Nanobody substitutions against a nicotinamide riboside kinase

The target was a nicotinamide riboside kinase from Lewinellaceae, possibly one domain of a longer protein. The site lay on several helices and their neighbouring loops, mixing hydrophobic and charged side chains. All structures and binding effects described here were inferred by computation, not observed.

Target sequence: MMKLAPKSEASKESEAFSILITGPESSGKTTLARDLAFALDGLYVEEAARAYLLERNGDYSAADLPAIWQKQKEAEDAARATSASFVICDTGPEVIRIWAEVKYGSCPEEVLHAAKTRHYDLILLCYPDLPWEEDPLREAPEAEDRLILFEHYLAVLPKERTVIIEGENRLRQALVCTADFSRRNRTFAD

Starting nanobody: QVQLVESGGGLVQAGGSLRLSCAASGRTSSINIMAWFRQAPGKEREFVAAVFRGGSAFYADSVKGRFTISRDNAKNTVFLQMNSLKPEDTAVYYCAALVFPPGSPFGPGKSYWGQGTQVTVSS

The two are predicted to dock like this:
Amino acid sequence: MMKLAPKSEASKESEAFSILITGPESSGKTTLARDLAFALDGLYVEEAARAYLLERNGDYSAADLPAIWQKQKEAEDAARATSASFVICDTGPEVIRIWAEVKYGSCPEEVLHAAKTRHYDLILLCYPDLPWEEDPLREAPEAEDRLILFEHYLAVLPKERTVIIEGENRLRQALVCTADFSRRNRTFAD
Amino acid sequence: QVQLVESGGGLVQAGGSLRLSCAASGRTSSINIMAWFRQAPGKEREFVAAVFRGGSAFYADSVKGRFTISRDNAKNTVFLQMNSLKPEDTAVYYCAALVFPPGSPFGPGKSYWGQGTQVTVSS
Repeated sequence: MMKLAPKSEASKESEAFSILITGPESSGKTTLARDLAFALDGLYVEEAARAYLLERNGDYSAADLPAIWQKQKEAEDAARATSASFVICDTGPEVIRIWAEVKYGSCPEEVLHAAKTRHYDLILLCYPDLPWEEDPLREAPEAEDRLILFEHYLAVLPKERTVIIEGENRLRQALVCTADFSRRNRTFAD
Repeated sequence: QVQLVESGGGLVQAGGSLRLSCAASGRTSSINIMAWFRQAPGKEREFVAAVFRGGSAFYADSVKGRFTISRDNAKNTVFLQMNSLKPEDTAVYYCAALVFPPGSPFGPGKSYWGQGTQVTVSS
């Protein structure tokens, strides 16, 4: 029987530069994530929640949140296991945590743990200053409706790795940030 | 349909304290988050503090340690205790409430805003 090798805590095969793109609904996350992945020749990891919710016509409960995270985690882990230099994640556990806290007042422990411990080398937080785009799962909000959620993201994300993306030329901003943060990582890495 | 009325603003000397109140009326059982924002003349509106229905709170860095937000769900009221006030805290303070429709999985929700209350901190 072939013995499965344990994964090393210091595995060099997991050194893809990971970028989390996050923010309130209709803040331009998905467009930026796809554009950034294309520009970097990196892997785009799709937000699992969108497909999950479309299959259920938007019908879900708090009990679904760990399952959504598990689907996201599996896709993200698969991308990180490749030889790609960049992995661009269209949201992660933080968005699911914020859902839980806002809607239900608490967060399932599995999701909360992931939100507190999952590492990303760079986090791009999209400011909700873009016009609302039509979404069959969402109502059309005023821009101000997204400000409270934006502040929630800002409060829970690690400041040292989080950069706010706003206004025009968002791809250029993201590329500049990526270049800067990836140089810092090379300086400290072998 | 949520209406918010702020009170407790006024003039105070630097280093002093002030307590703002915001009373919510209407369909208050659906309010997920209550928050305070502020706007100084010539500046953009900025976040101050928010509290969830369950009582946990989060704060802007500029006020952390000096301001405390709390919520009395029985009275549908949120409070902002402001201590160690500085001249840069001078602003109109706005109460806000964020409501999500029942059964909506994701979405920005709907925010409701009060008319604001003036806080002036003299040096």

Numbering runs sequentially along each chain, not by an antibody scheme. Substitutions are always in the binder, and the target's residues are labelled as such.

At the start, the binder's CDR1 and CDR2 lay against target V102 and the helix bearing target I148 and H152, which framework residues also touched. CDR3 stretched from that helix to target A49, L53 and W99. Each candidate was made from, and compared with, the best design so far, called the working design.

1. When F52S+L98M was introduced, predicted binding was left essentially unchanged. In CDR2, F52 had rested on target E101, V102 and H152, whereas serine only grazed E101. In CDR3, methionine kept leucine's contacts with target I148 and L149 and added D145. Either the ring was dispensable or the two changes offset each other. Neither was kept.

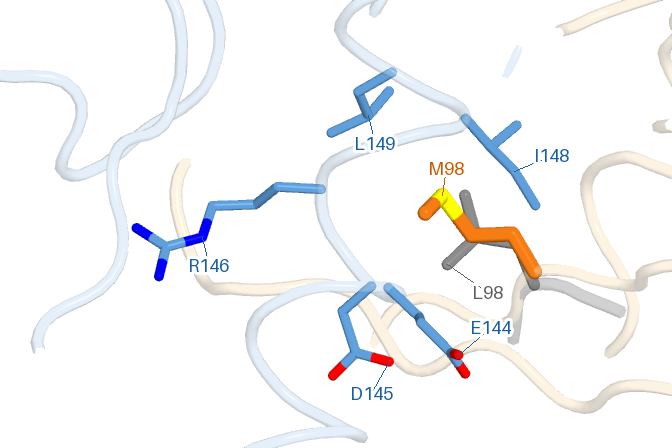
L98M near target D145, I148 and L149, with the old side chain gray, the new one orange and target residues blue. In every panel, a dashed line is a polar contact in that particular model; the text counts only contacts that most of the models share.

2. A35I+P108N pushed predicted binding sharply downward. CDR1's A35 had just reached target I148, and CDR3's P108 had lain on target W132 and P141. The candidate could not be placed reliably on the target. Crowding at 35 or loss of the proline's packing might have been responsible.

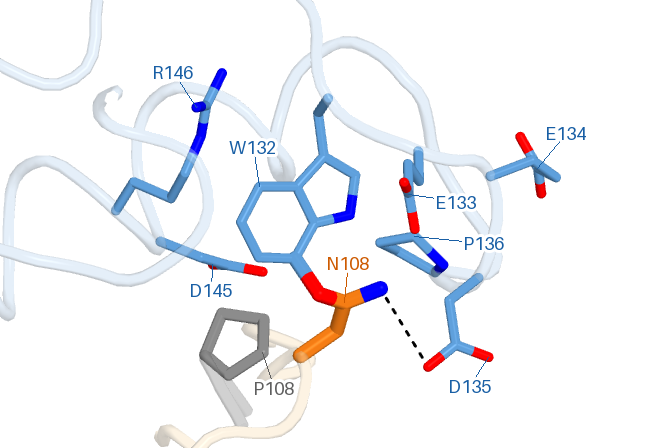
P108N near target W132, P136 and D145.

3. For F52N+G103D, the predicted direction of binding was upward. Asparagine gave up the ring's packing and only brushed target E101 and G105. CDR3 position 103 had no stable contact before or after, while binder A35 settled against target I148. These contacts did not clearly explain the gain. The candidate became the working design.

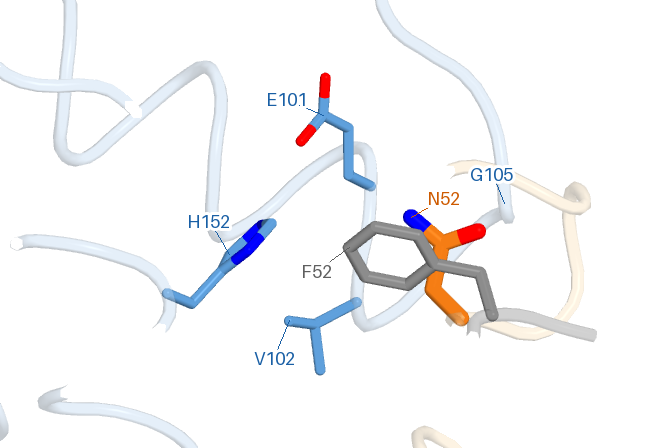
F52N near target E101, V102, G105 and H152.

4. Predicted binding under L98D+P102T was severely impaired, and no dependable pose emerged. L98 had sat on target I148 and L149, while CDR3's P102 had only skimmed target K103. A carboxylate would be a poor partner for those two hydrophobic side chains, though removing the proline might also have loosened the loop.

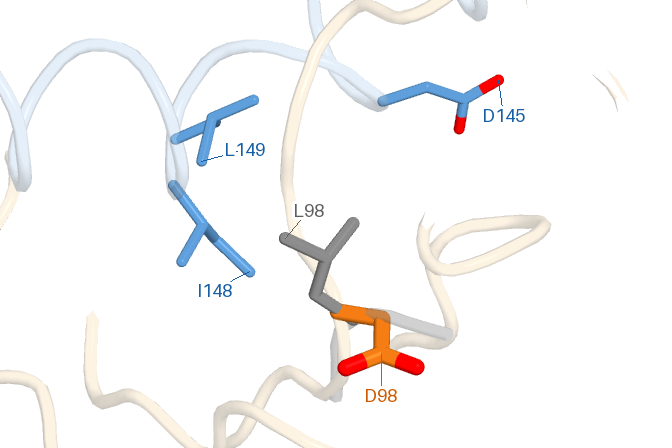
L98D near target D145, I148 and L149.

5. L98I+F106A was probably a worse binder, by prediction. Isoleucine touched target D145 and I148 but lost L149. CDR3's F106 had covered target A49, L53 and W99, whereas alanine merely grazed target E25, plausibly leaving that hydrophobic patch bare. The pose shifted: binder P108 met target E142, but binder R45 lost its salt bridge to target E144, and binder S111 its backbone hydrogen bond to target D145.

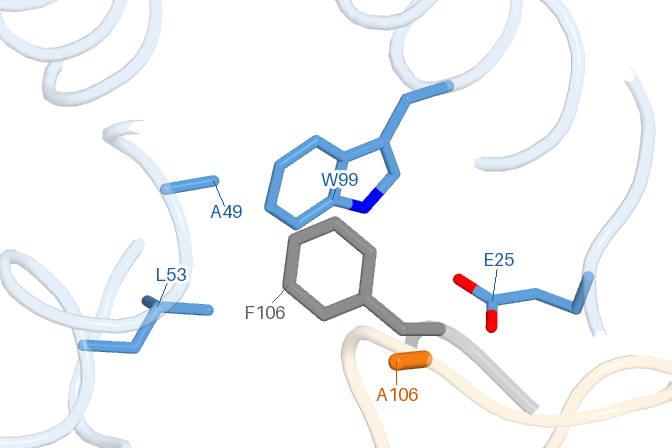
F106A near target E25, A49, L53 and W99.

6. The A97N+S111D variant was predicted to bind far less strongly than the working design, with no trustworthy placement. In CDR3, A97 had lightly touched target I148, and S111 had hydrogen-bonded to target D145. Aspartate would set like charges together there, and asparagine might have crowded position 97.

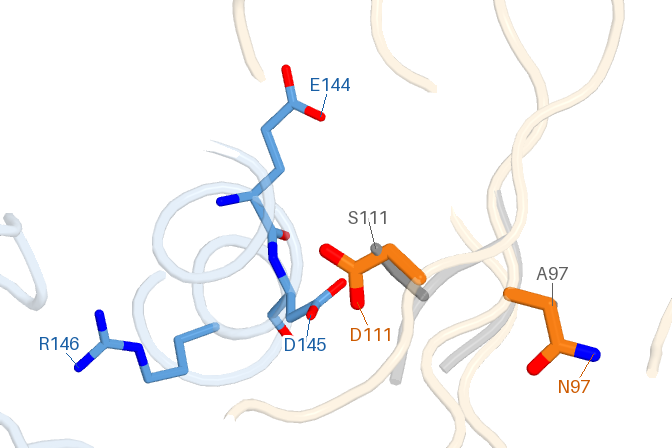
S111D and A97N near target E144, D145 and R146.

7. When N52F+A57S was introduced, predicted binding was weakened. The restored ring lay on target V102 and H152, and binder F100 gained contact with target W99. CDR2 position 57 made no lasting contact either way. More packing therefore did not mean a better design. The result hinted that asparagine suited position 52, although A57S could have contributed.

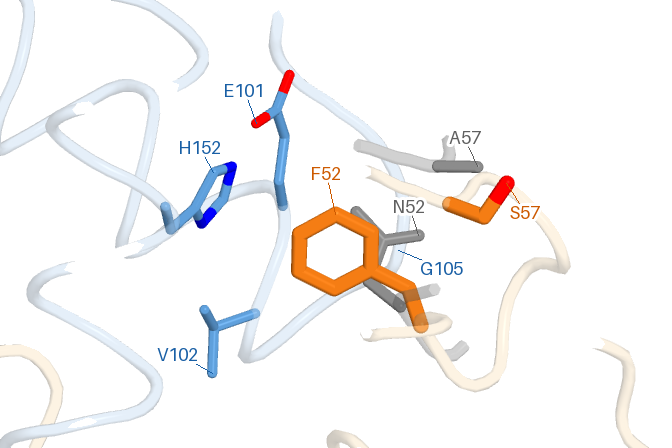
N52F and A57S, with target E101, V102, G105 and H152.

8. A35D+G107K drove predicted binding steeply downward, leaving the pose uncertain. A35 had been resting on target I148, where aspartate would probably bury a charge. CDR3's G107 had only brushed target E25. Lysine might seem a natural partner for that glutamate, but any attraction failed to rescue the pair.

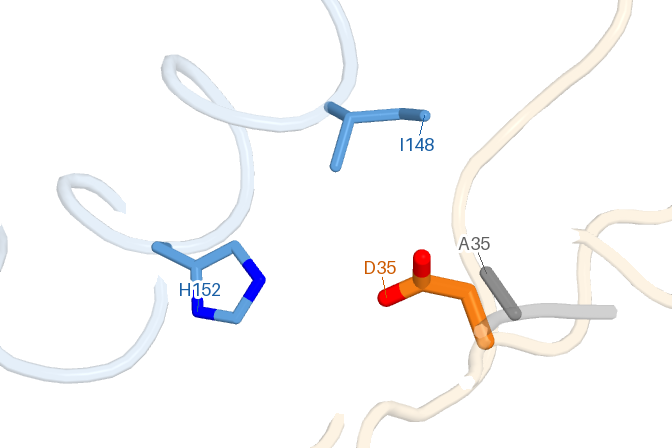
A35D near target I148 and H152.

9. For G54Y+F58G, the predicted direction was strongly downward, and no reliable complex was obtained. In CDR2, G54 had grazed target G105, while F58 had spread over target E151, H152 and A155. Glycine removed that whole side chain, a plausible cause, though the added tyrosine could also have interfered.

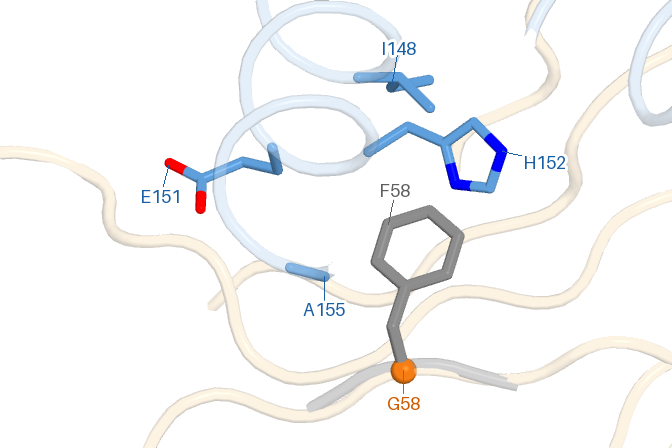
F58G near target I148, E151, H152 and A155.

10. Predicted binding under L98V+G109L was greatly impaired, with no convincing pose. Valine, shorter than leucine, might have fallen short of target I148 and L149. CDR3's G109 had lain just within reach of target D145, where leucine might have fitted poorly. The two effects could not be separated.

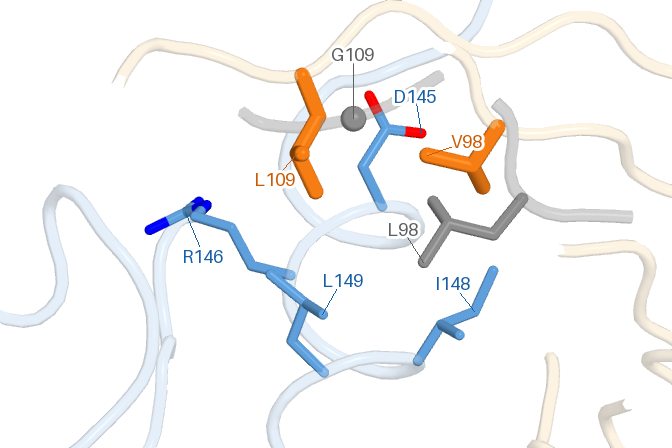
G109L and L98V near target D145, I148 and L149.

11. A35D+G54E was predicted to be a much worse binder and found no settled position. Acids replaced the alanine on target I148 and the glycine beside target G105. A35D had now failed with two different partners, which strengthened the suspicion that charge was unwelcome at 35 without proving it.

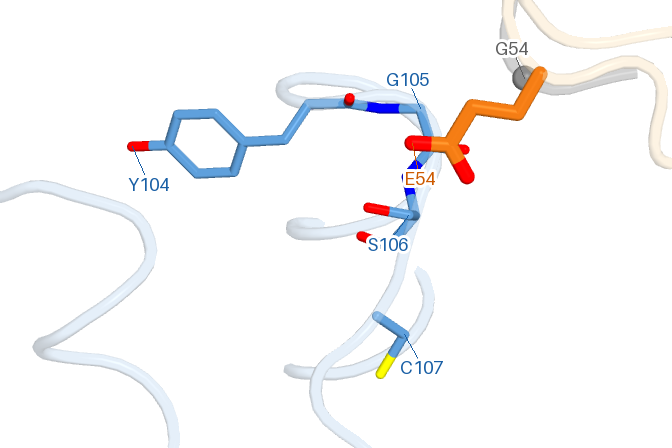
G54E near target Y104, G105 and S106.

12. The A97N+L98K variant was expected to bind far less strongly, and its placement was unresolved. Both original residues had faced target I148, with L98 also on target L149. Designs with either charge at 98 had now fared badly, consistent with a need for hydrophobic packing, although A97N had also appeared in an earlier failure.

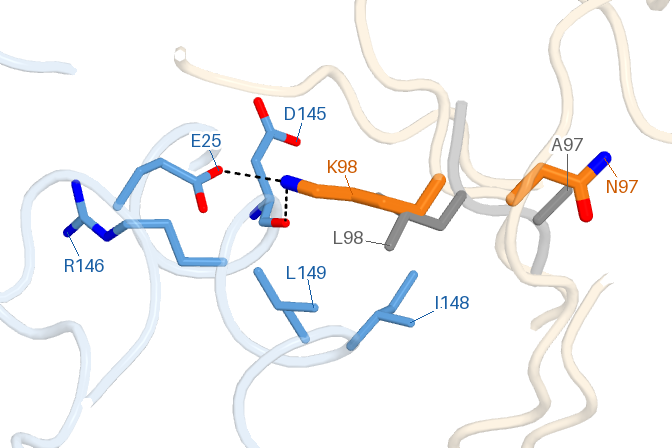
L98K and A97N near target D145, I148 and L149.

13. When F100I+G109D was introduced, predicted binding was weakened. CDR3's F100 had bridged target V102 and L149, but isoleucine reached only V102. Aspartate at 109 lightly touched target D145 and L149. Both the shorter reach and the meeting of two acids were plausible costs.

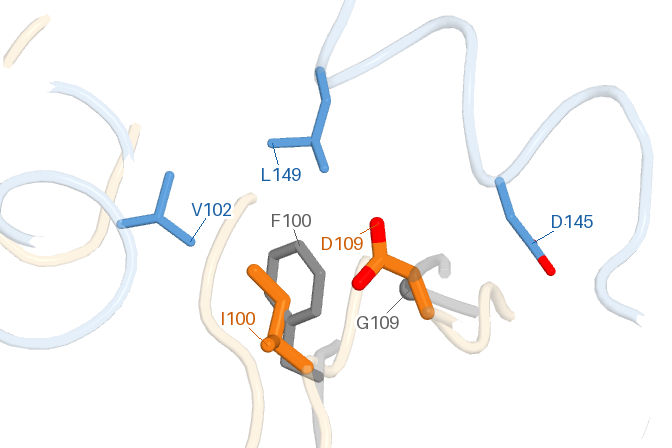
F100I and G109D near target V102, D145 and L149.

14. P105K+F106Y pushed predicted binding downward. At CDR3 position 105, lysine traded proline's contact with target Y60 for one with target L53. Tyrosine at 106 kept target W99 but left A49 and L53 for E25. Adding a charge and a hydroxyl probably suited this largely hydrophobic patch poorly.

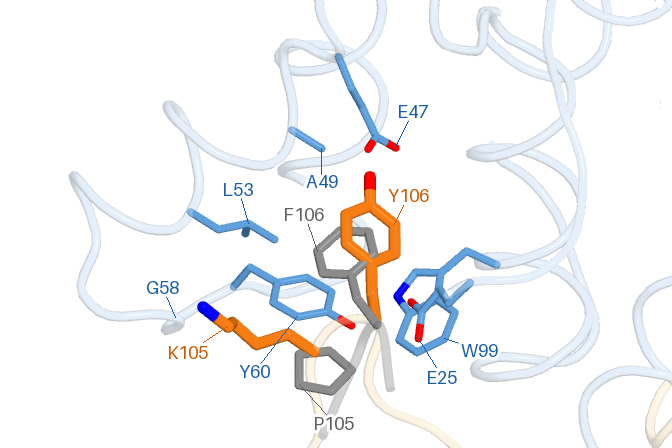
F106Y and P105K near target E25, A49, L53, Y60 and W99.

15. For N52R+F58E, the predicted direction was steeply downward, with no credible pose. N52 had only skimmed target E101 and G105, and arginine there might have been too bulky. Glutamate at 58 replaced the ring on target E151, H152 and A155 with a charge that E151 could repel.

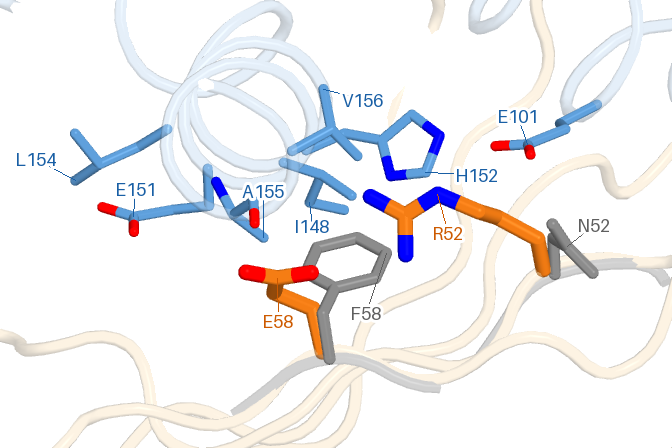
F58E and N52R near target E101, E151, H152 and A155.

16. Predicted binding under G54Y+F58V was impaired. Tyrosine gained packing against target Y104 and G105, but valine held only target A155, losing E151 and H152. This candidate differed from candidate 9 only at 58 and suffered less, so alongside Y54 even a small hydrophobic side chain did better than glycine.

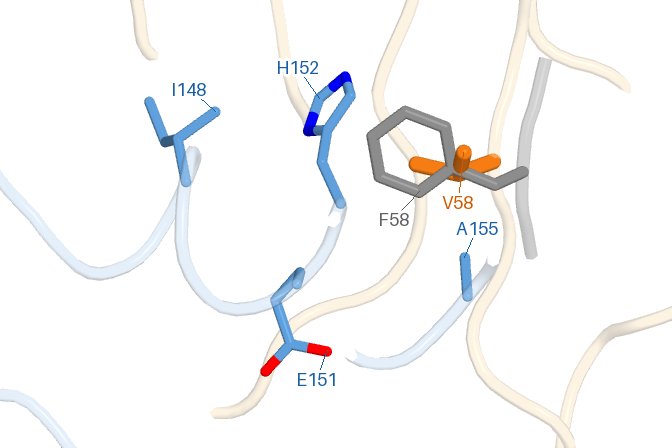
F58V near target I148, E151, H152 and A155.

17. P105F+G109P was probably a better binder, by prediction. Where P105 had lain on target Y60 alone, phenylalanine spanned target A49, L53, Y60 and W99. P109 pressed against target D145 and might have stiffened the loop. The pose shifted, bringing framework F37 and R45 against target E144, and framework F47 against target I148. The R45 salt bridge and the binder's S111 backbone hydrogen bond were lost, apparently an affordable price. Both substitutions entered the working design, with credit undivided.

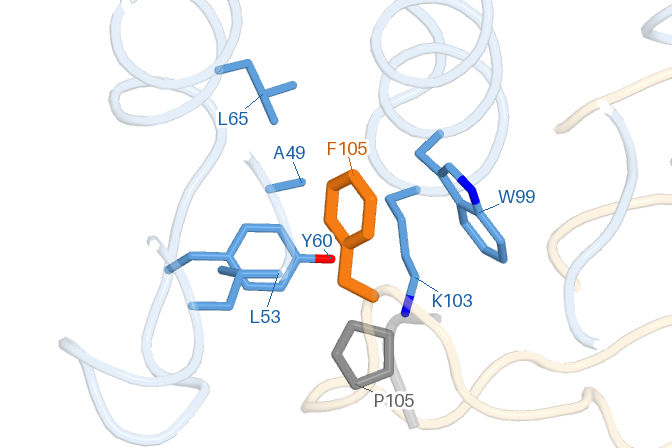
P105F near target A49, L53, Y60 and W99.

18. The R53K+P102E variant was predicted to bind more strongly than the working design. CDR2's R53 had lacked a stable contact, and lysine just brushed target K103, Y104 and G105. Glutamate at 102, like proline, only grazed target K103. The clearer changes lay elsewhere: binder P101 met target R138, binder D103 formed a salt bridge with it, and binder F105 reached target K103. The gain might thus have come from CDR3 settling differently. Both substitutions were kept.

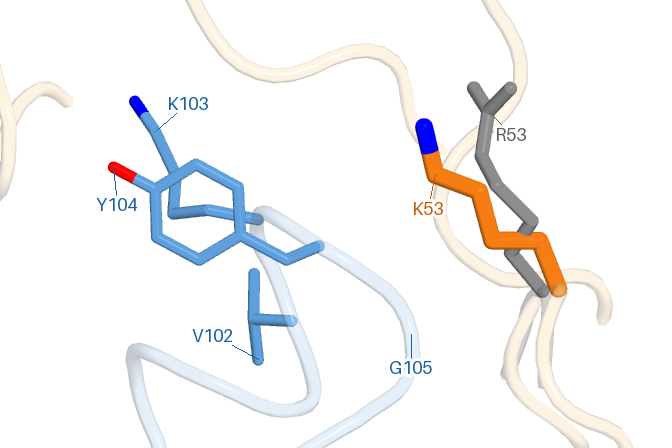
R53K near target K103, Y104 and G105.

The best design overall was candidate 18, carrying F52N+R53K+P102E+G103D+P105F+G109P. It was predicted to bind far better than the starting nanobody, and its interface was modelled with confidence.

Final nanobody: QVQLVESGGGLVQAGGSLRLSCAASGRTSSINIMAWFRQAPGKEREFVAAVNKGGSAFYADSVKGRFTISRDNAKNTVFLQMNSLKPEDTAVYYCAALVFPEDSFFGPPKSYWGQGTQVTVSS

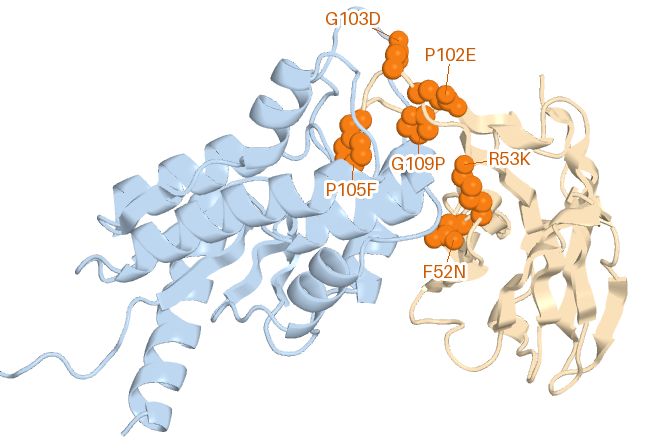
The final complex, with the target pale blue, the binder pale orange and side chains that differ from the start as orange spheres.

Because substitutions came in pairs, the lessons for single positions remained inferences. The predictions favored hydrophobic cover on two parts of the target. On the helix around target I148 and L149, that meant leucine or possibly methionine at binder 98, phenylalanine at 58 and 100, and small alanines at 35 and 97, supported by framework F37 and F47. On the patch around target L53, Y60 and W99, it meant phenylalanine at both 105 and 106, with binder P108 on nearby target W132.

Around these cores, the favored binder had asparagine at 52, aspartate at 103 facing target R138, and proline at 109 and serine at 111 against target D145. Binder D61 also paired with target K159. The predictions argued against charges at binder 35, 58 or 98, acids beside target D145, and smaller replacements for the rings at binder 58, 100 and 106.